# Side-chain changes in a minibinder for a DUF6892 protein

The target was the DUF6892 domain-containing protein from Streptomyces bobili.

Target sequence: MADALLGLPVTHSQCATVRELRWHTSSKAIALVWSEWGGECEEFHIHALDGISAALPGLEALHLELTEVTDLTPVTSCDRLRALTLAGGYDDETDLAPLAATRRLTSLALHSKHVEELRPLSGLPLEHLSLDGCHDGNGHDVIDLAPLEHIASLRTLHYRRFARIRGDEHPVRSAFDNARVIDRLATRGVTLTFDW

Starting binder sequence: MVEAELTLREDPDGRRRPYFELVVRTSDEEKVYDIVRDIFKEDPEFTVVGISRRGDIYRVIFRDFRNMYRSWRRRRR

The structures and all effects on binding described here were computed, not measured.

## 1. p.Glu29Arg

The change p.Glu29Arg, in the binder's first helix, was predicted to be damaging. It reversed a charge, but neither this design nor the starting binder had a reliable placement on the target, so no contact could explain the result. The starting binder remained the template, the best design so far, to which the next change was applied.

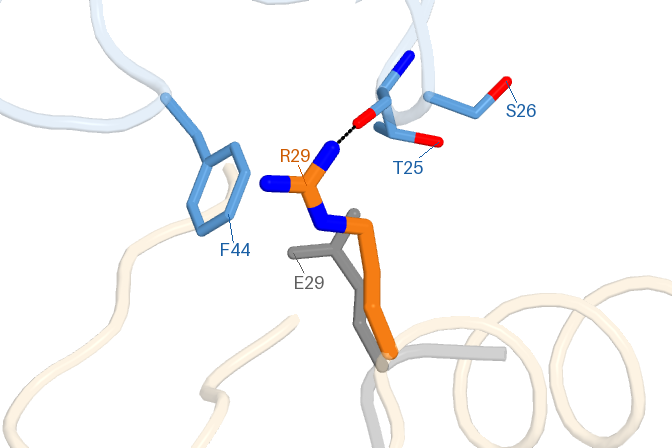
p.Glu29Arg near target Thr25, Ser26 and Phe44, with the old binder laid onto the new pose, the old side chain gray, the new one orange and target residues blue. Dashes in these pictures mark polar contacts in a single prediction; the discussion ignores those that don't recur across predictions.

## 2. p.Val49Leu and p.Tyr58Ser

With p.Val49Leu in the binder's third strand and p.Tyr58Ser in its fourth, the modelled interaction got weaker. One lengthened an aliphatic side chain and the other removed an aromatic ring. The binding position was still uncertain, leaving the loss unexplained, and neither was kept.

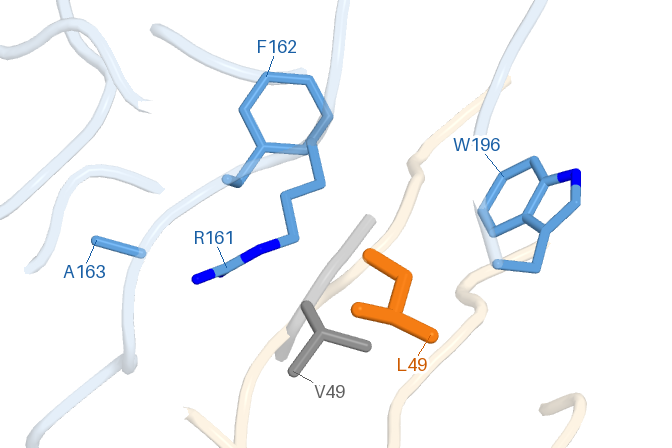
p.Val49Leu with target Arg161, Phe162, Ala163 and Trp196.

## 3. p.Arg53Lys

In the third strand, p.Arg53Lys was predicted to be highly advantageous. Where the arginine version had no dependable pose, Lys53 lay against Ala179, Arg180 and Asp183 of a target helix and formed a salt bridge with Asp183. Lysine's slender chain probably suited this surface while carrying a positive charge to the carboxylate. This design became the template.

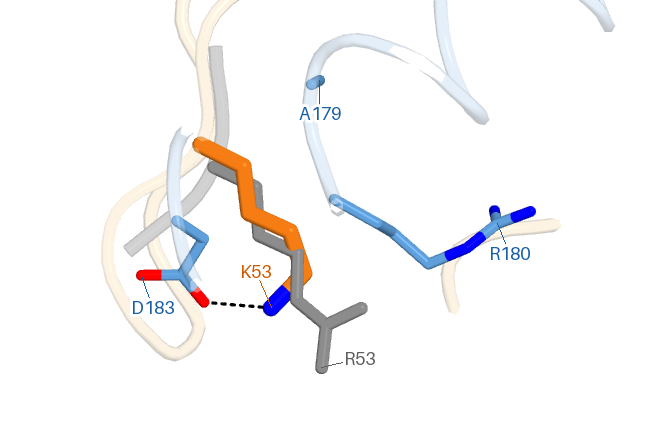
p.Arg53Lys with target Ala179, Arg180 and Asp183.

## 4. p.Ser52Thr

The neighbouring change p.Ser52Thr made the modelled interaction stronger. Serine had only grazed target Ala179 and Phe194, whereas threonine rested against Phe194 and Trp196. Its extra methyl group offered these rings more nonpolar surface, and its branched shape may also have favoured the strand conformation. Thr52 was carried forward.

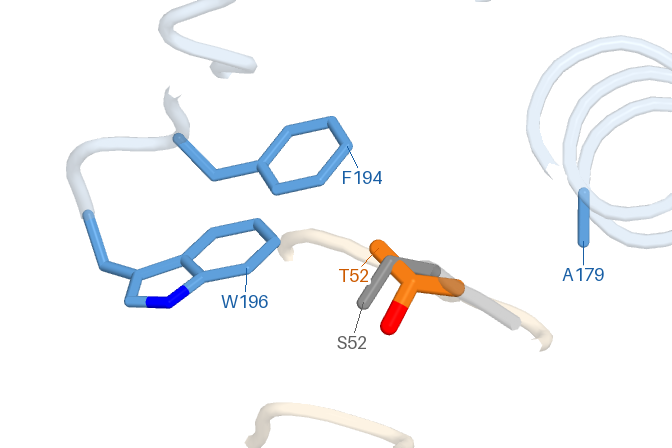
p.Ser52Thr with target Ala179, Phe194 and Trp196.

## 5. p.Lys53Arg

The reversion p.Lys53Arg was predicted to be damaging. Arginine kept the salt bridge to target Asp183 and the packing against Ala179 and Asp183, but lost lysine's contact with Arg180. Charge alone evidently did not suffice, and the broad guanidinium group may have fitted less well beside a target arginine. The template kept Lys53.

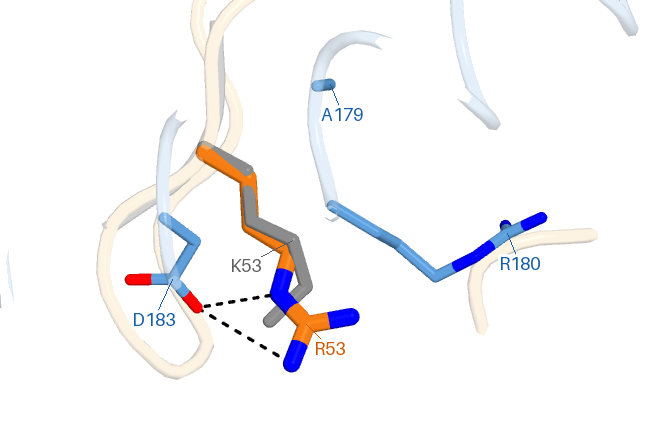
p.Lys53Arg with target Ala179, Arg180 and Asp183.

## 6. p.Ile51Ala and p.Lys53Arg

Combining p.Ile51Ala with p.Lys53Arg in the third strand made the modelled interaction much weaker. In the template, Ile51 had covered target Ala175, Phe176 and Ala179; now the binder had no reliable placement. Since Arg53 alone had preserved a pose in design 5, the further loss probably came from leaving this hydrophobic patch to a mere methyl group. Both changes were discarded.

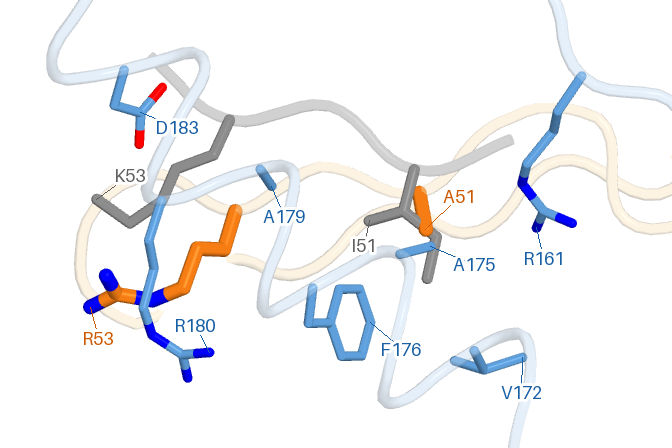
p.Ile51Ala and p.Lys53Arg with target Ala175, Phe176, Ala179, Arg180 and Asp183.

## 7. p.Arg16His and p.Ile51Gln

Together, p.Arg16His in a binder loop and p.Ile51Gln in the third strand were predicted to be severely damaging. The pose again became uncertain. Mostly neutral histidine was a poor substitute in Arg16's salt bridge to target Asp195, and glutamine put a polar amide where isoleucine had met nonpolar side chains. Either could have been responsible, and the template stood.

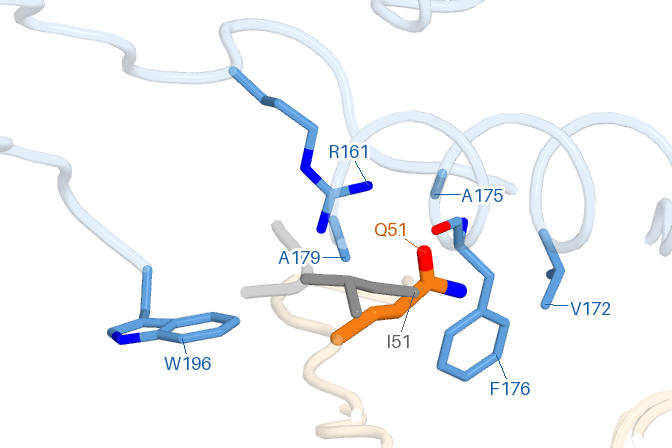
p.Ile51Gln with target Val172, Ala175, Phe176 and Ala179.

## 8. p.Thr47Ser and p.Gly50Leu

The modelled interaction grew stronger with p.Thr47Ser and p.Gly50Leu, both in the third strand. Thr47 had touched target Arg164, Ile165 and Arg166, while serine reached only Arg164. Gly50 had scarcely met Arg161 and Trp196, whereas leucine nestled among Tyr159, Arg161, Phe194 and Trp196. Elsewhere, binder Glu29 gained packing with Arg180 and Val36 with Phe176, while Thr52 left Trp196. Filling an aromatic-lined space was a plausible source of the gain, although the changes were not tested separately. Both entered the template.

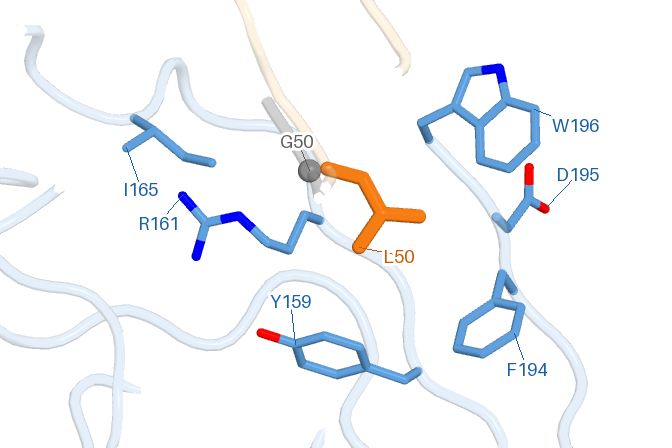
p.Gly50Leu with target Tyr159, Arg161, Phe194 and Trp196.

## 9. p.Val49Ile

Also in the third strand, p.Val49Ile was predicted to be tolerated, with no clear gain. The backbone hydrogen bond to target Arg161 persisted, as expected for a bond needing no side chain. Isoleucine added packing against Arg161 and Arg164, and binder Ile51 reached Ile165, but these extra contacts brought no evident benefit. Val49 stayed.

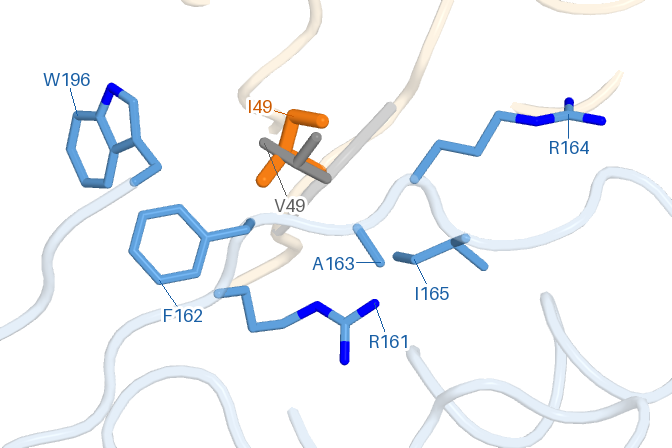
p.Val49Ile with target Arg161, Ala163, Arg164 and Ile165.

## 10. p.Lys53Phe

The strand change p.Lys53Phe left the modelled interaction far weaker. The ring touched target Arg180 and Asp183, but lost Ala179 and could form no salt bridge. Binder Gly55 also lost its backbone hydrogen bond to Asp183, although Arg54 gained a bond to that residue's backbone, and the Glu29–Arg180 and Val36–Phe176 packing disappeared. Replacing the carboxylate's charged partner with a rigid ring seemed to unsettle the wider interface. The change was dropped.

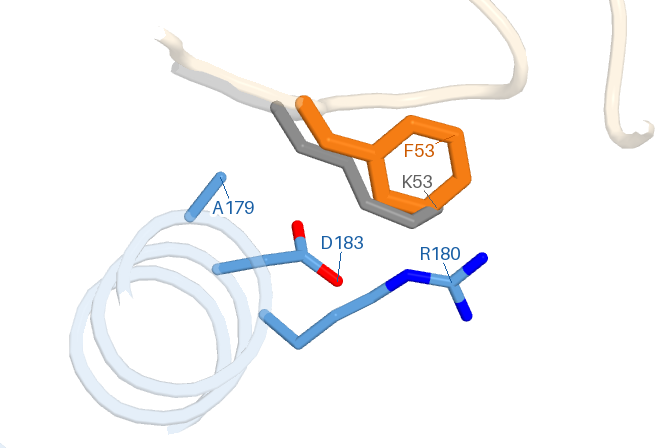
p.Lys53Phe with target Ala179, Arg180 and Asp183.

## 11. p.Arg17Ile and p.Lys53Tyr

Pairing p.Arg17Ile, in a loop, with p.Lys53Tyr was predicted to be damaging. Arg17 had only brushed target Phe162, and isoleucine made no lasting contact. Tyrosine reproduced lysine's packing against Ala179, Arg180 and Asp183, but not its salt bridge. Binder Glu29 also lost its salt bridge to Arg180, which instead bonded to the backbone of binder Ser27. The result was consistent with a need for charge at position 53, though the loop change could have contributed. Neither was retained.

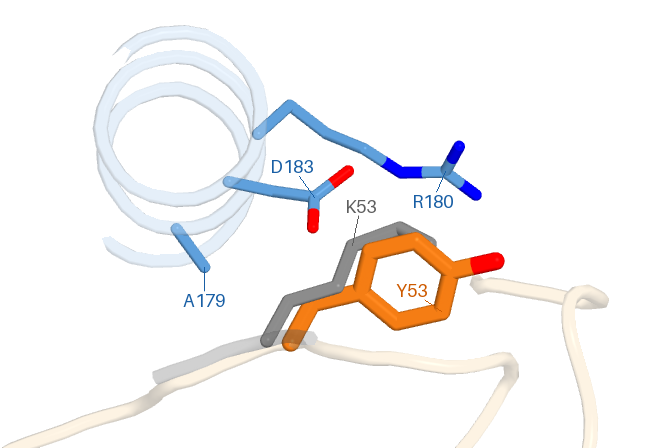
p.Lys53Tyr with target Ala179, Arg180 and Asp183.

## 12. p.Val32Ala and p.Phe40Leu

Shrinking two side chains of the first helix, through p.Val32Ala and p.Phe40Leu, made the modelled interaction stronger. Alanine still met target Phe176, as valine had. Phe40 had contacted Ile165, Arg166, Gly167 and Val172, whereas leucine touched only Gly167. Meanwhile, binder Tyr33 gained packing with Glu169 and the backbone of Pro44 formed a hydrogen bond to Arg166, although binder Glu29 approached the like-charged Asp177. Less bulk may have let the helix settle more favourably, but neither change could be credited alone. The pair joined the template.

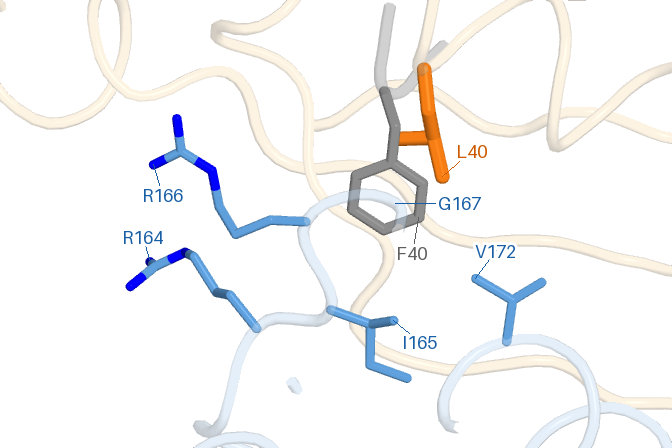
p.Phe40Leu with target Ile165, Arg166, Gly167 and Val172.

## 13. p.Phe65Pro

In the binder's second helix, p.Phe65Pro was predicted to be tolerated. Phenylalanine had leaned on target Arg164, which proline hardly reached, and the bond from binder Pro44 to Arg166 disappeared. Neither contact therefore appeared essential. Without a gain, the template kept Phe65.

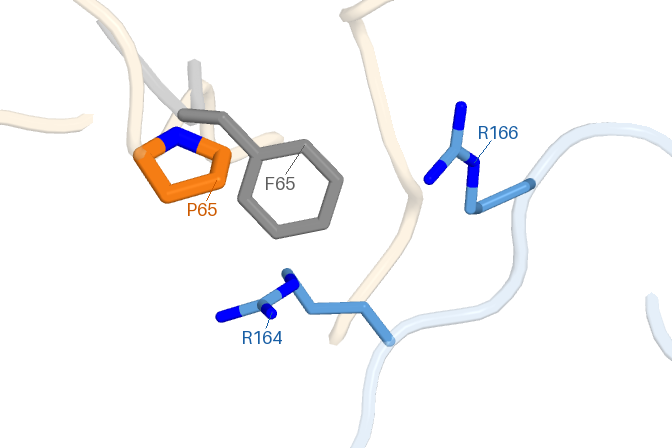
p.Phe65Pro with target Arg164 and Arg166.

## 14. p.Leu50Met

After p.Leu50Met in the third strand, the modelled interaction was essentially unchanged. Methionine preserved leucine's packing against target Tyr159 and Phe194, while exchanging Trp196 for Arg160 and Arg161. The site seemed to accept either a branched or a flexible hydrophobic chain of this size. Leu50 remained.

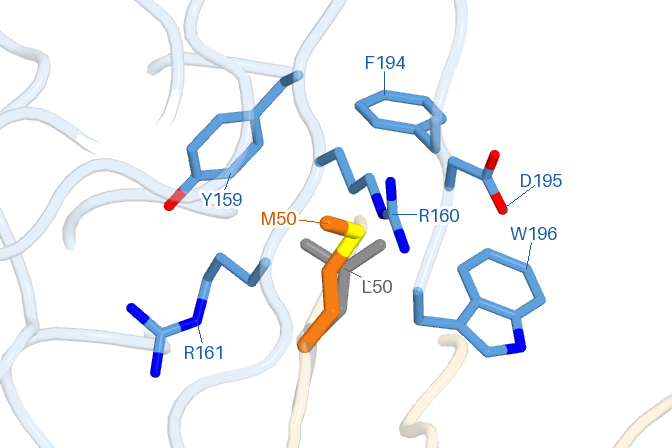
p.Leu50Met with target Tyr159, Arg160, Arg161, Phe194 and Trp196.

## 15. p.Glu29Trp and p.Arg63Met

The changes p.Glu29Trp, in the first helix, and p.Arg63Met, in the fourth strand, were together predicted to be damaging. Tryptophan kept glutamate's packing against target Phe176 and Arg180 and added Arg173, but gave up the salt bridge to Arg180. Methionine still touched Trp196 but lacked arginine's hydrogen bond to its backbone. Binder Glu30 also lost a salt bridge to Arg173. These polar losses may have outweighed relief from the like-charge pairings of Glu29 with target Asp177 and Arg63 with target Arg164. Both changes were set aside.

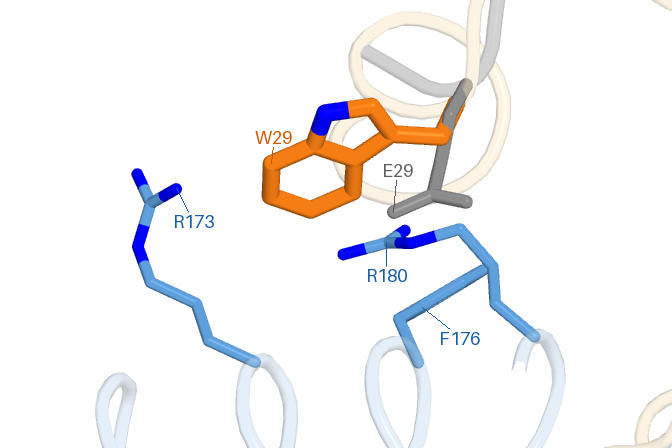
p.Glu29Trp with target Arg173, Phe176 and Arg180.

## 16. p.Arg16Lys

The loop change p.Arg16Lys was predicted to be tolerated. Lysine maintained the salt bridge to target Asp195 but not arginine's packing against Trp196, suggesting that charge mattered more here than shape. With no clear advantage, the template kept Arg16.

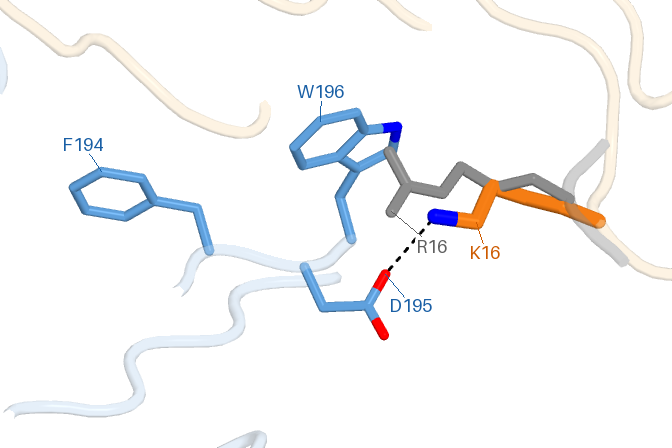
p.Arg16Lys with target Phe194, Asp195 and Trp196.

## The resulting binder

Design 12 was the best overall, carrying p.Val32Ala, p.Phe40Leu, p.Thr47Ser, p.Gly50Leu, p.Ser52Thr and p.Arg53Lys. Its modelled interaction was far stronger than that of the starting binder, and its interface was confidently predicted.

Final binder sequence: MVEAELTLREDPDGRRRPYFELVVRTSDEEKAYDIVRDILKEDPEFSVVLITKRGDIYRVIFRDFRNMYRSWRRRRR

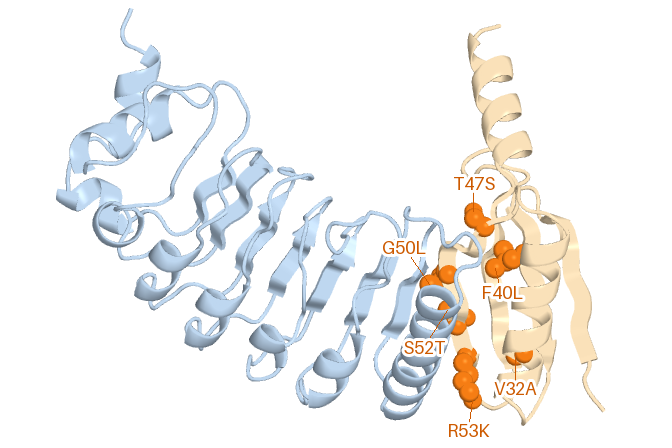
The final complex, with the target pale blue, the binder pale orange and side chains differing from the start as orange spheres.

## What the target favoured

The predictions favoured an interface built around the binder's third strand. They preferred lysine at position 53, combining a salt bridge to target Asp183 with a close fit along the helix. They also favoured isoleucine at 51 over target Ala175, Phe176 and Ala179, leucine or methionine at 50 against Tyr159 and Phe194, and threonine over serine at 52. The backbones of binder Val48 and Val49 bonded to target Ile165 and Arg161.

In the first helix, the smaller pair Ala32 and Leu40 was preferred, with binder Ala32, Tyr33 and Val36 gathered around target Phe176. Complementary charges surrounded this core: arginine or lysine at binder position 16 for target Asp195, Glu29 for Arg180, Glu30 for Arg173 and Arg54 for Asp183, though the last two positions were never varied.

The predictions argued against arginine or aromatic rings at position 53. On evidence from paired changes, they also disfavoured small or polar residues at 51 and exchanging the charges at 29 and 63 for hydrophobic bulk.